# Fitting a minibinder to a bacterial RNA methyltransferase

An arginine stood on a helix near the start of the target, an RNA methyltransferase from a Bacteroidales bacterium. Lysines and glutamines surrounded it, making a polar, largely positive site for a 76-residue minibinder. Every structure and binding outcome here came from a prediction model, and nothing was measured in an assay.

Target sequence: MLSKNEIKFLRQLQQKKYRRENNMFIVEGTKSIIELLKSNYVIKNIYATSDWYEKHKHLIDYSVTLVSHKECERISSLQTSPEVFALVEMKQSEKIILSDKILIIDDIKDTGNFGTIIRTADWFGIKTVICSEQSVELYNPKTIQATMGSFTRVNVHYTDLKVFLQTLSDDYVIYGTFMEGVALHKVAFAPKTAVIIGNESRGISSEIDKFVQEKICISKKNKESVDSLNAAIATAIVCYELTK

Starting binder: MKAEIEQTKDSIRLLADGKTILTIYTDLYDTPEESVKDFFETAKESAENNGPDLEDILDNLTQETFDRTLKELKEQ

A model of the two together, with the target as the first chain:
Amino acid sequence: MLSKNEIKFLRQLQQKKYRRENNMFIVEGTKSIIELLKSNYVIKNIYATSDWYEKHKHLIDYSVTLVSHKECERISSLQTSPEVFALVEMKQSEKIILSDKILIIDDIKDTGNFGTIIRTADWFGIKTVICSEQSVELYNPKTIQATMGSFTRVNVHYTDLKVFLQTLSDDYVIYGTFMEGVALHKVAFAPKTAVIIGNESRGISSEIDKFVQEKICISKKNKESVDSLNAAIATAIVCYELTK
Amino acid sequence: MKAEIEQTKDSIRLLADGKTILTIYTDLYDTPEESVKDFFETAKESAENNGPDLEDILDNLTQETFDRTLKELKEQ
């Protein structure tokens, strides 16, 4: 059984300030934990119910702290309480390692959108995602859950996008997703490609727009429809075309 | 989206369209003030990261609702 202070500590990691102060985050749920165990993240502790542990103990080299279902309920950030959690050390800032195809995220704010974008990048083999500092935090528990384990395979970096784009090699062609531009199915993507995905509401900021070399669009067939697609949906369609 | 603050015997909850999106367990805190403060700080962060309906949730996170929530918690 965990003390009240231990439960409070684990629950407080739902807040960015406590994650940063402790350099730690929480991973919840069986799927994410199995992916975490295959990764190079430093796991500080695993908390699980007895039932979960008996079922999965063959997968774990770590000692496990047994917890009750009530304790899981009190710790969880999810509507449906999982039976397993991991306390994990946040990765320190790393040197940006570029791949031939990269996604650039200009101020995505929604944890679900961002987690889905990471999952999509992983699916299509896009290993590098470069985010503005204003974008939602990778280690937010809801973001982590939305990646379904893909956070372990995609390199996510936070930086000043203006500086990054100013110093990006001339080998890269910089594409931006807009409501008007070259129709996506007609685009011949360069061998080295950076695609910028904009904020859910305002799109690509004017400061970042200046770096876009080719504007691309996903054609809207029904002129009476909404003004834009969901950011994660748009990203999936782009990633499909980019990697076909 | 309809945002509400609800108290139970041992918790403070934030609901959006009838669904609980945040729970703070008050018995984990040394004082009611600490628990309500942590609830409001956490609720603001959650509202900022849960999609486009931020204004309705943020409208419920005022000093007036803070004071009312604290008063109700102390009266238990």

The binder met the site with its third strand, the following loop and its first helix. Each variant changed the current lead, initially this starting design, and was compared with it.

## 1. E6K, T20V, E41D, N50S

Binder E6 had no steady contact, and strand residue T20 hydrogen-bonded through its backbone to target Q79. On the first helix, E41 formed a salt bridge with target K17, and N50 grazed target D110, T111 and K142.

In silico, affinity improved, and this variant became the current lead. V20 kept the backbone bond, while D41 gave up the salt bridge and S50 only brushed target D110. The contacts did not explain the gain.

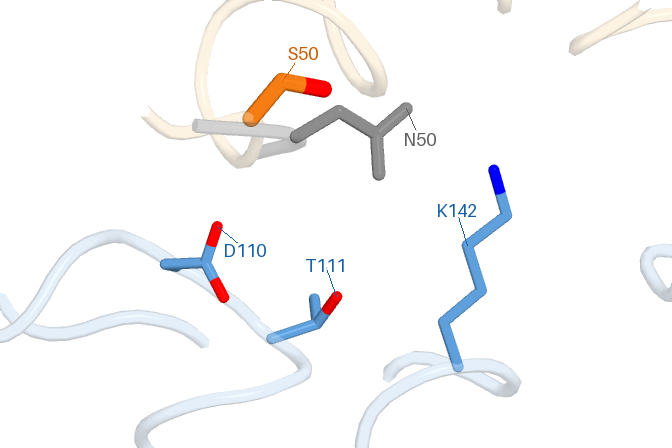
N50S near target D110, T111 and K142, with the old side chain gray, the new one orange and target residues blue. Here and below, any dashes link polar atoms that lie close in one sampled model; the text follows the consensus of the predictions, so the two can differ.

## 2. K19Y, L22R, D27L, D41E

Binder K19 rested against target Q79, and loop residue D27 paired with target R74 and made a backbone bond to target K4. L22 grazed target R11 and Q14, and D41 target Q15.

Predicted binding was far lower, and the model could not place the binder reliably. Removing an acid and adding an arginine plausibly suited this positive surface poorly.

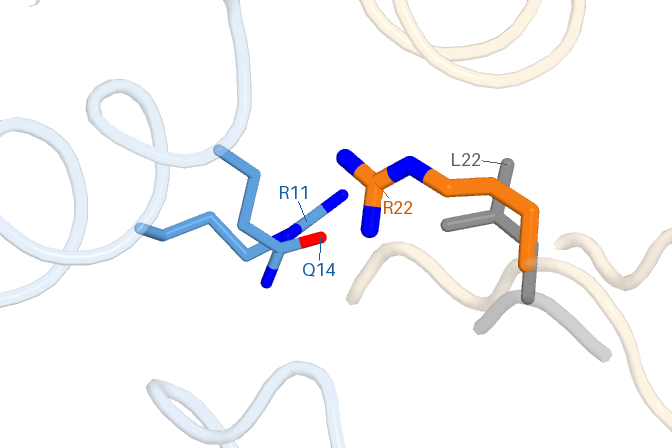
L22R laid onto the earlier pose, beside target R11 and Q14.

## 3. T65A

Binder T65, on the third helix, had no steady contact with the target.

Relative to the current lead, T65A was predicted to bind about the same, and it was not kept. Alanine made no lasting contact either.

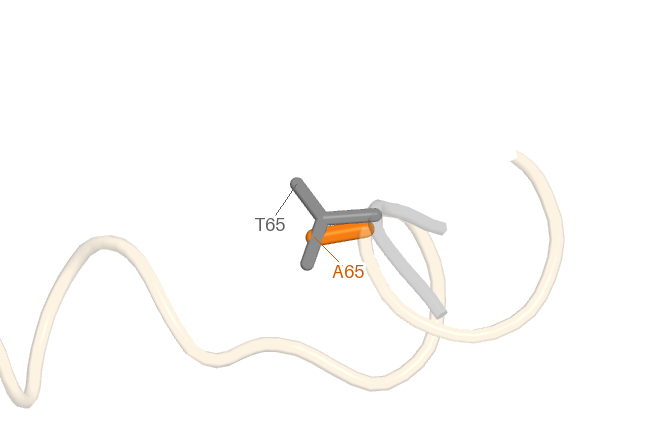
T65A, with no target residue close enough to draw.

## 4. I21E, L22Y, E34R, E45D

Binder I21 grazed target Q79 and K142, and L22 target R11 and Q14. On the first helix, E34 paired with target K8. E45 lay against target Q15 and K16, bonded to the latter's backbone and formed a salt bridge with target R19.

The interaction was predicted to be strongly disfavoured. Y22 settled against target Q14, but R34 and the shorter D45 lost their salt bridges, and binder N49 left target T111 and V136. Those losses probably outweighed the new packing.

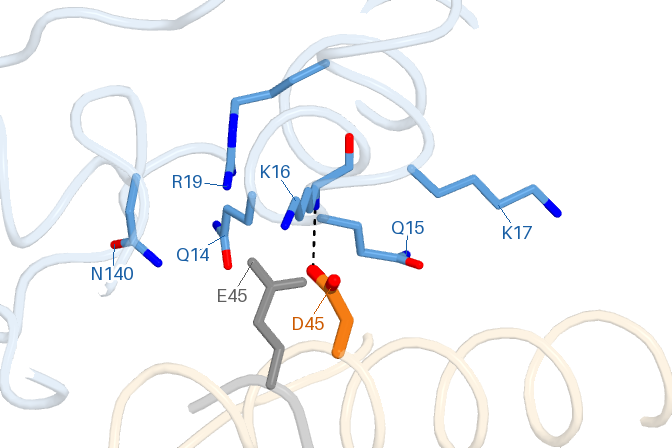
E45D among target Q14, Q15, K16, K17 and R19.

## 5. E45N

This change fell on binder E45 alone, the glutamate reaching target Q15, K16 and R19.

Computed affinity declined sharply, and no dependable pose emerged. Asparagine is shorter and neutral, so lost reach, lost charge or both probably mattered beside the target's basic residues.

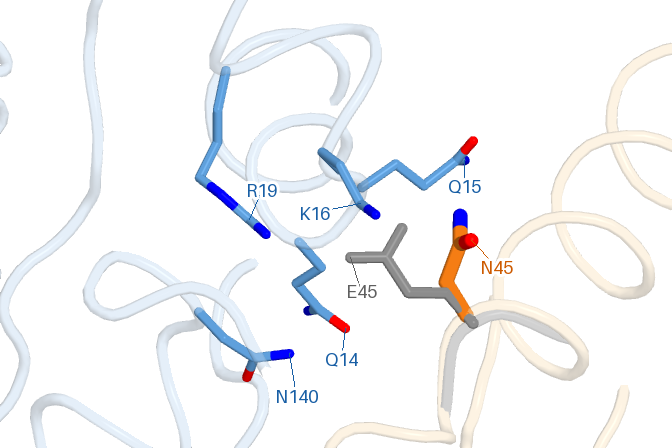
E45N laid onto the earlier pose, near target Q15, K16 and R19.

## 6. I24M, L28F, D38Y, E45L

Binder I24 leaned on target R11, and L28 on target K4 and I7. D38 hydrogen-bonded to target Q15, which E45 also touched along with target K16 and R19.

Modelled binding was much lower, with the binder's position uncertain. Losing glutamate 45 might have sufficed, since leucine cannot make its side-chain hydrogen bond or salt bridge.

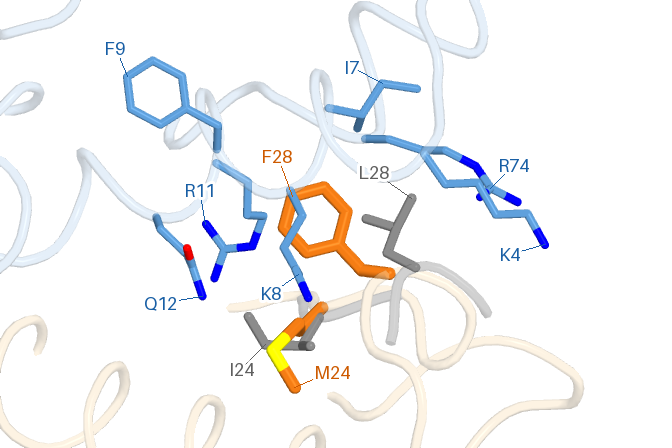
L28F and I24M laid onto the earlier pose, near target K4, I7, R11 and R74.

## 7. Y25E, D41E, E45D, N49E

Binder Y25 lay against target R74, D41 brushed target Q15, and E45 held target Q15, K16 and R19. N49 made backbone-directed bonds to target K109 and T111 and touched target V136.

The variant was predicted to bind about as well as the current lead, which stayed. The binder shifted, forming salt bridges from E25 to target R11 and R74, E41 to target K17, and E49 to target R19. These may have offset the reduced role of D45, which now only rested on target K17.

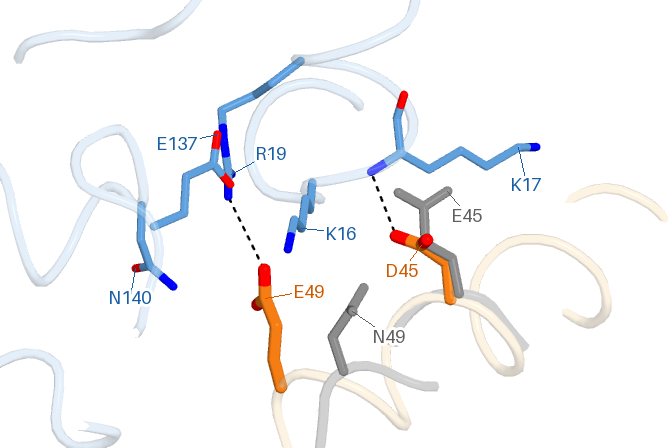
N49E and E45D near target K16, K17, R19 and E137, with the old binder laid onto the new pose.

## 8. K19Q, E34D, S46T, N49F

Binder K19 touched target Q79, E34 paired with target K8, and S46 grazed target K142. N49 engaged target K109, T111 and V136.

In the model, the interaction was disfavoured. F49 packed against target K109 and V136 but lost the hydrogen bond to the lysine's backbone. D34 seemed too short for its salt bridge, and Q19 only skimmed target Q79. Any of these could have contributed.

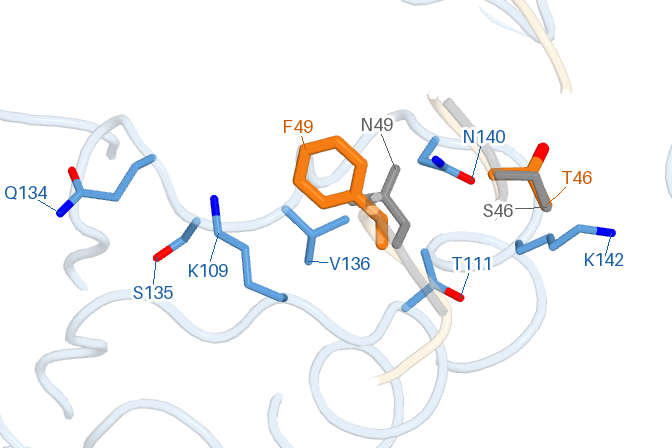
N49F and S46T near target K109, T111, V136 and K142.

## 9. S46I, L54G, D56N, D59A

Binder S46 just reached target K142. L54, D56 and D59, on the second helix, had no steady contacts.

Computed affinity rose, making this the current lead. I46 packed against target K142, plausibly along the lysine's hydrocarbon stretch. The other positions still made no steady contact, though indirect effects could not be excluded.

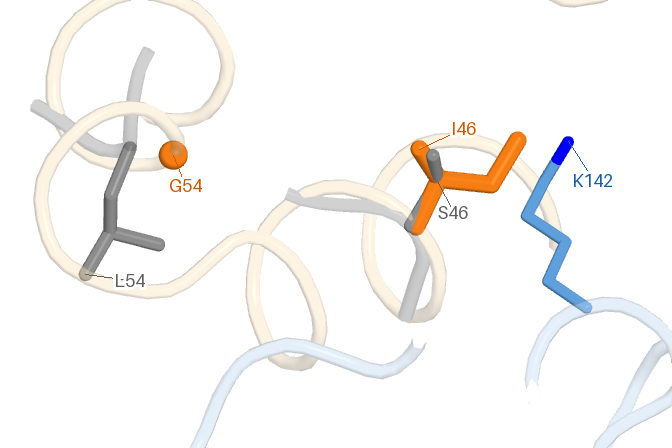
S46I and L54G, with target K142.

## 10. K19N, T23K, I24V, S35A

On the binder's strand, K19 rested on target Q79 and I24 on target R11. Neither T23 nor helix residue S35 had a steady partner.

Predicted binding was higher, and all four changes were carried forward. K23 formed a salt bridge with target E73 and a backbone bond to target R11, while N19 and V24 made only glancing contact. Pairing with one of the site's few acids was a likely, but not isolated, cause.

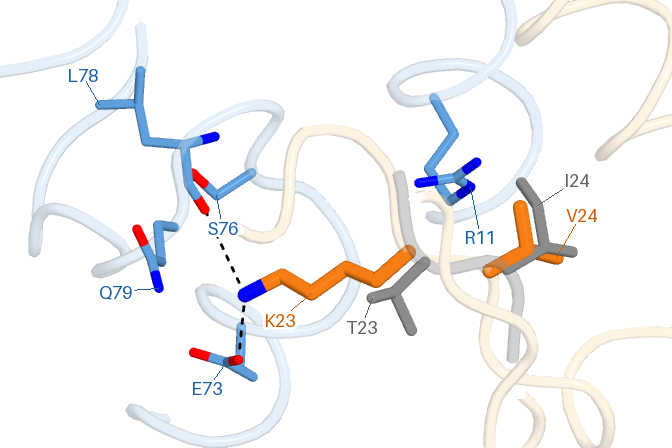
T23K and I24V near target R11, E73 and Q79.

## 11. K23R, Y25F, L28M, E48D

Binder K23 paired with target E73. Y25 hydrogen-bonded to that same glutamate and packed against it and target R74. L28 touched target I7 and R74, and E48 grazed target K109.

This variant was expected to bind worse than the current lead. R23 bonded to the backbone of target Q79 instead of pairing with target E73, and F25 kept its packing but lacked the hydroxyl. M28 added contact with target K4, but the weakened hold on the glutamate probably counted for more.

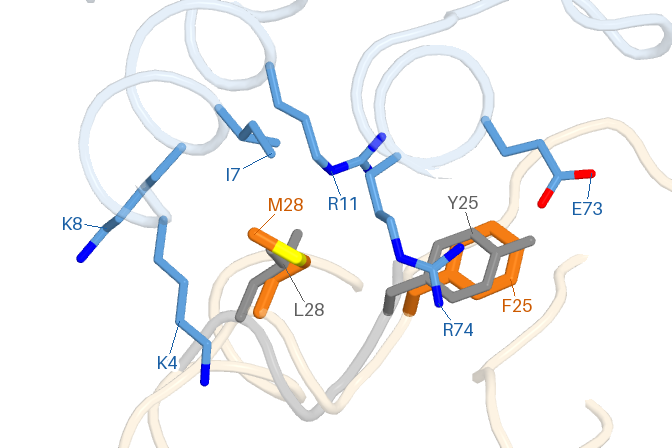
L28M and Y25F near target K4, I7, E73 and R74.

## 12. V24I, L28I, E45P, E48R

Binder V24 brushed target R11, and E48 target K109. L28 sat on target I7 and R74, while E45 engaged target Q15, K16 and R19.

The interaction was heavily disfavoured in the prediction, which gave no trustworthy arrangement. Proline removed the important glutamate and may also have distorted the helix.

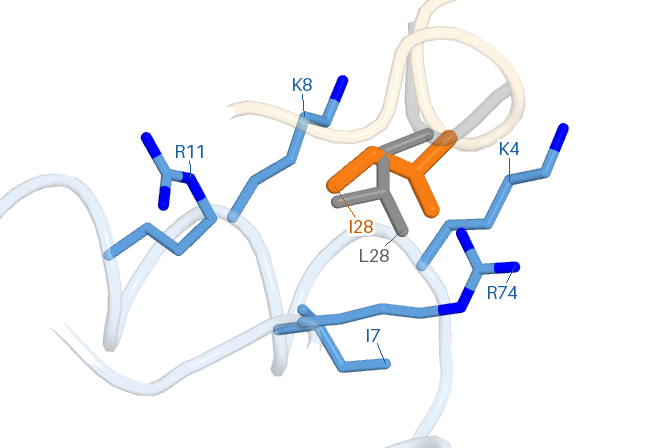
L28I laid onto the earlier pose, near target I7, R11 and R74.

## 13. I21V, D41E, S50E, P52L

Binder I21 and S50 made backbone bonds to target K142 and K109, respectively. D41 grazed target Q15, and P52, on the second helix, rested against target E200.

In silico, affinity declined. E41 and E50 gained salt bridges with target K17 and K142, but E50 also sat near the like-charged target D110. The backbone bonds from binder positions 21, 50 and 51 disappeared, as did the packing at 46 and 52. The close fit there seemed worth more than the added charge pairs.

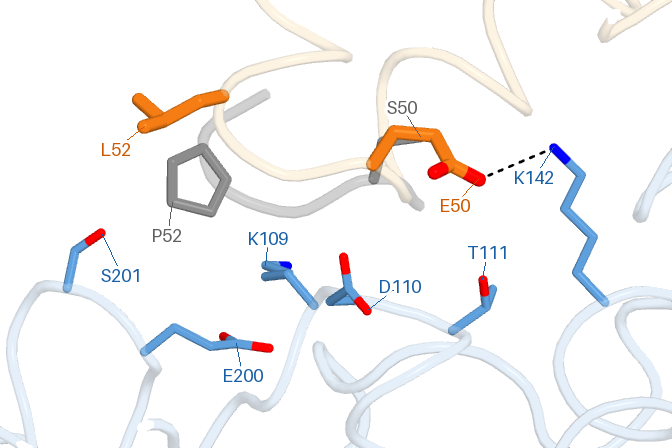
S50E and P52L near target K109, D110, K142 and E200.

## 14. L22G

Binder L22, on the third strand, lightly touched target R11 and Q14.

Modelled binding was higher, and L22G joined the current lead. Glycine made no steady contact, but binder T42 switched its hydrogen bond from target Q15 to R11, and L28 gained a backbone bond to target K8. Removing the side chain may have let the surfaces settle together, consistent with the poor showing of variants carrying arginine or tyrosine here.

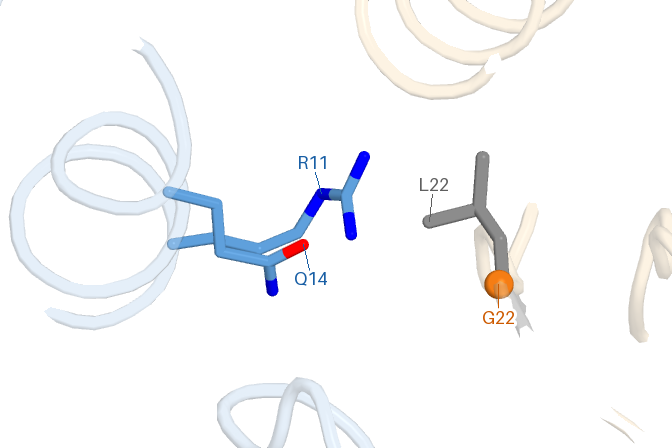
L22G beside target R11 and Q14.

## 15. K23L, D27E, L28M, E45H

Binder K23 and D27 formed salt bridges with target E73 and R74, respectively. L28 touched target I7, K8 and R74. E45 lay against target Q15 and bonded to the backbone of target K16.

The variant was predicted to bind far worse, and its placement was unresolved. Losing both the lysine and glutamate 45 was a plausible cause.

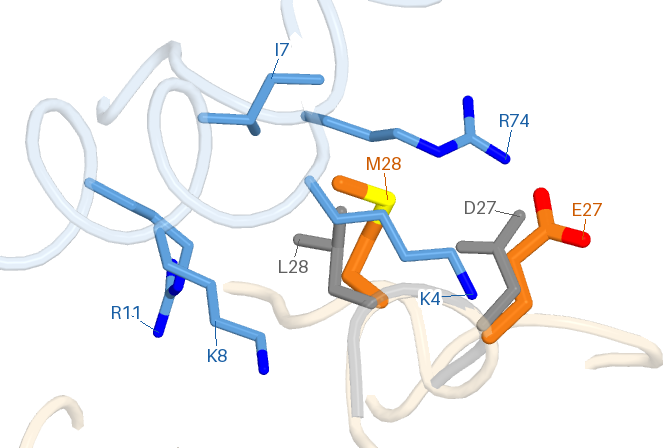
L28M and D27E laid onto the earlier pose, near target K4, I7, K8 and R74.

## 16. T42S, E45T, E48G, G51D

Binder T42 hydrogen-bonded to target R11, and E45 held target Q15 and K16. E48 grazed target K109, to which loop residue G51 made a backbone bond.

The computed interaction was strongly disfavoured, with no convincing pose. Threonine lacked the reach and charge of glutamate 45, and replacing the glycine may have strained the loop.

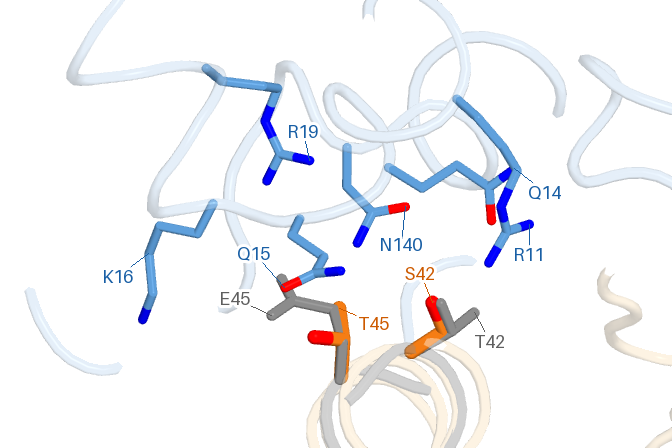
E45T and T42S laid onto the earlier pose, near target R11, Q15 and K16.

## 17. N19L, L28M, D38P, E48Y

Binder N19 brushed target Q79, and E48 target K109. L28 touched target I7, K8 and R74. D38 paired with target R11 and hydrogen-bonded to target Q15.

Predicted affinity fell steeply. M28 reached target R11, but P38 made no steady contact, and the hydrogen bonds from binder T42, S50 and G51 vanished. A proline replacing that acid within the helix was the likeliest culprit, though it was never tried alone.

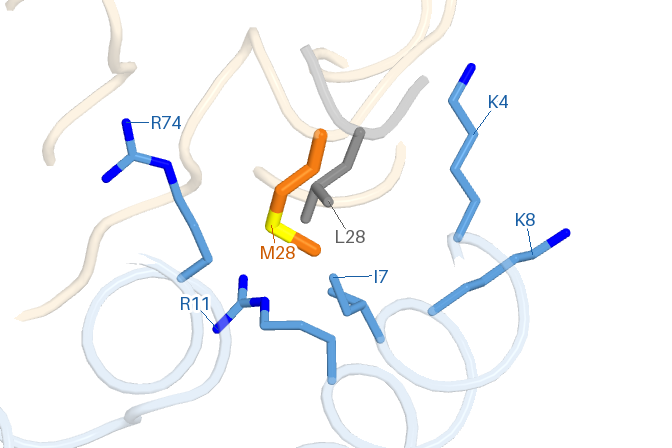
L28M near target K4, I7, K8, R11 and R74.

## What this target wants

The best design was variant 14, which also carried the changes from variants 1, 9 and 10. It had a confidently modelled interface and was predicted to bind far better than the start.

Final binder: MKAEIKQTKDSIRLLADGNVIGKVYTDLYDTPEEAVKDFFDTAKEIAENSGPDGENILANLTQETFDRTLKELKEQ

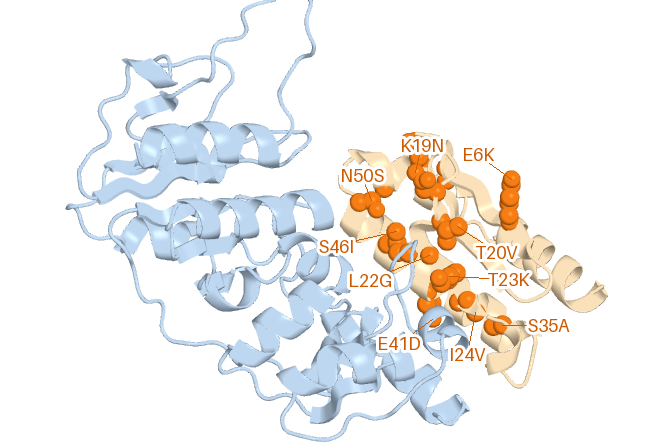
The final complex, with the target pale blue, the binder pale orange and side chains that differ from the start as orange spheres.

The predictions favoured acids facing the target's basic helices: binder D27 at target R74, D38 at target R11, and above all E45 beside target Q15 and K16. Only one variant replaced that glutamate without a large predicted loss, using aspartate and additional acids in a shifted pose. Target R11 also took hydrogen bonds from binder Y29 and T42, while target E73 suited a lysine at binder position 23.

For packing, the predictions favoured binder Y25 against target E73 and R74, and L28 against target I7, with glycine leaving room at position 22. At the other end, they favoured keeping binder N49, S50, G51 and P52, a compact run of backbone bonds and packing along target K109, T111, V136 and E200.

The features to avoid were neutral residues at binder position 45, bulk at 22, prolines in the first helix, and salt bridges gained at the expense of backbone fit. Only the preferences at 22 and 45 had support from single changes, so the rest remained inferences from combinations.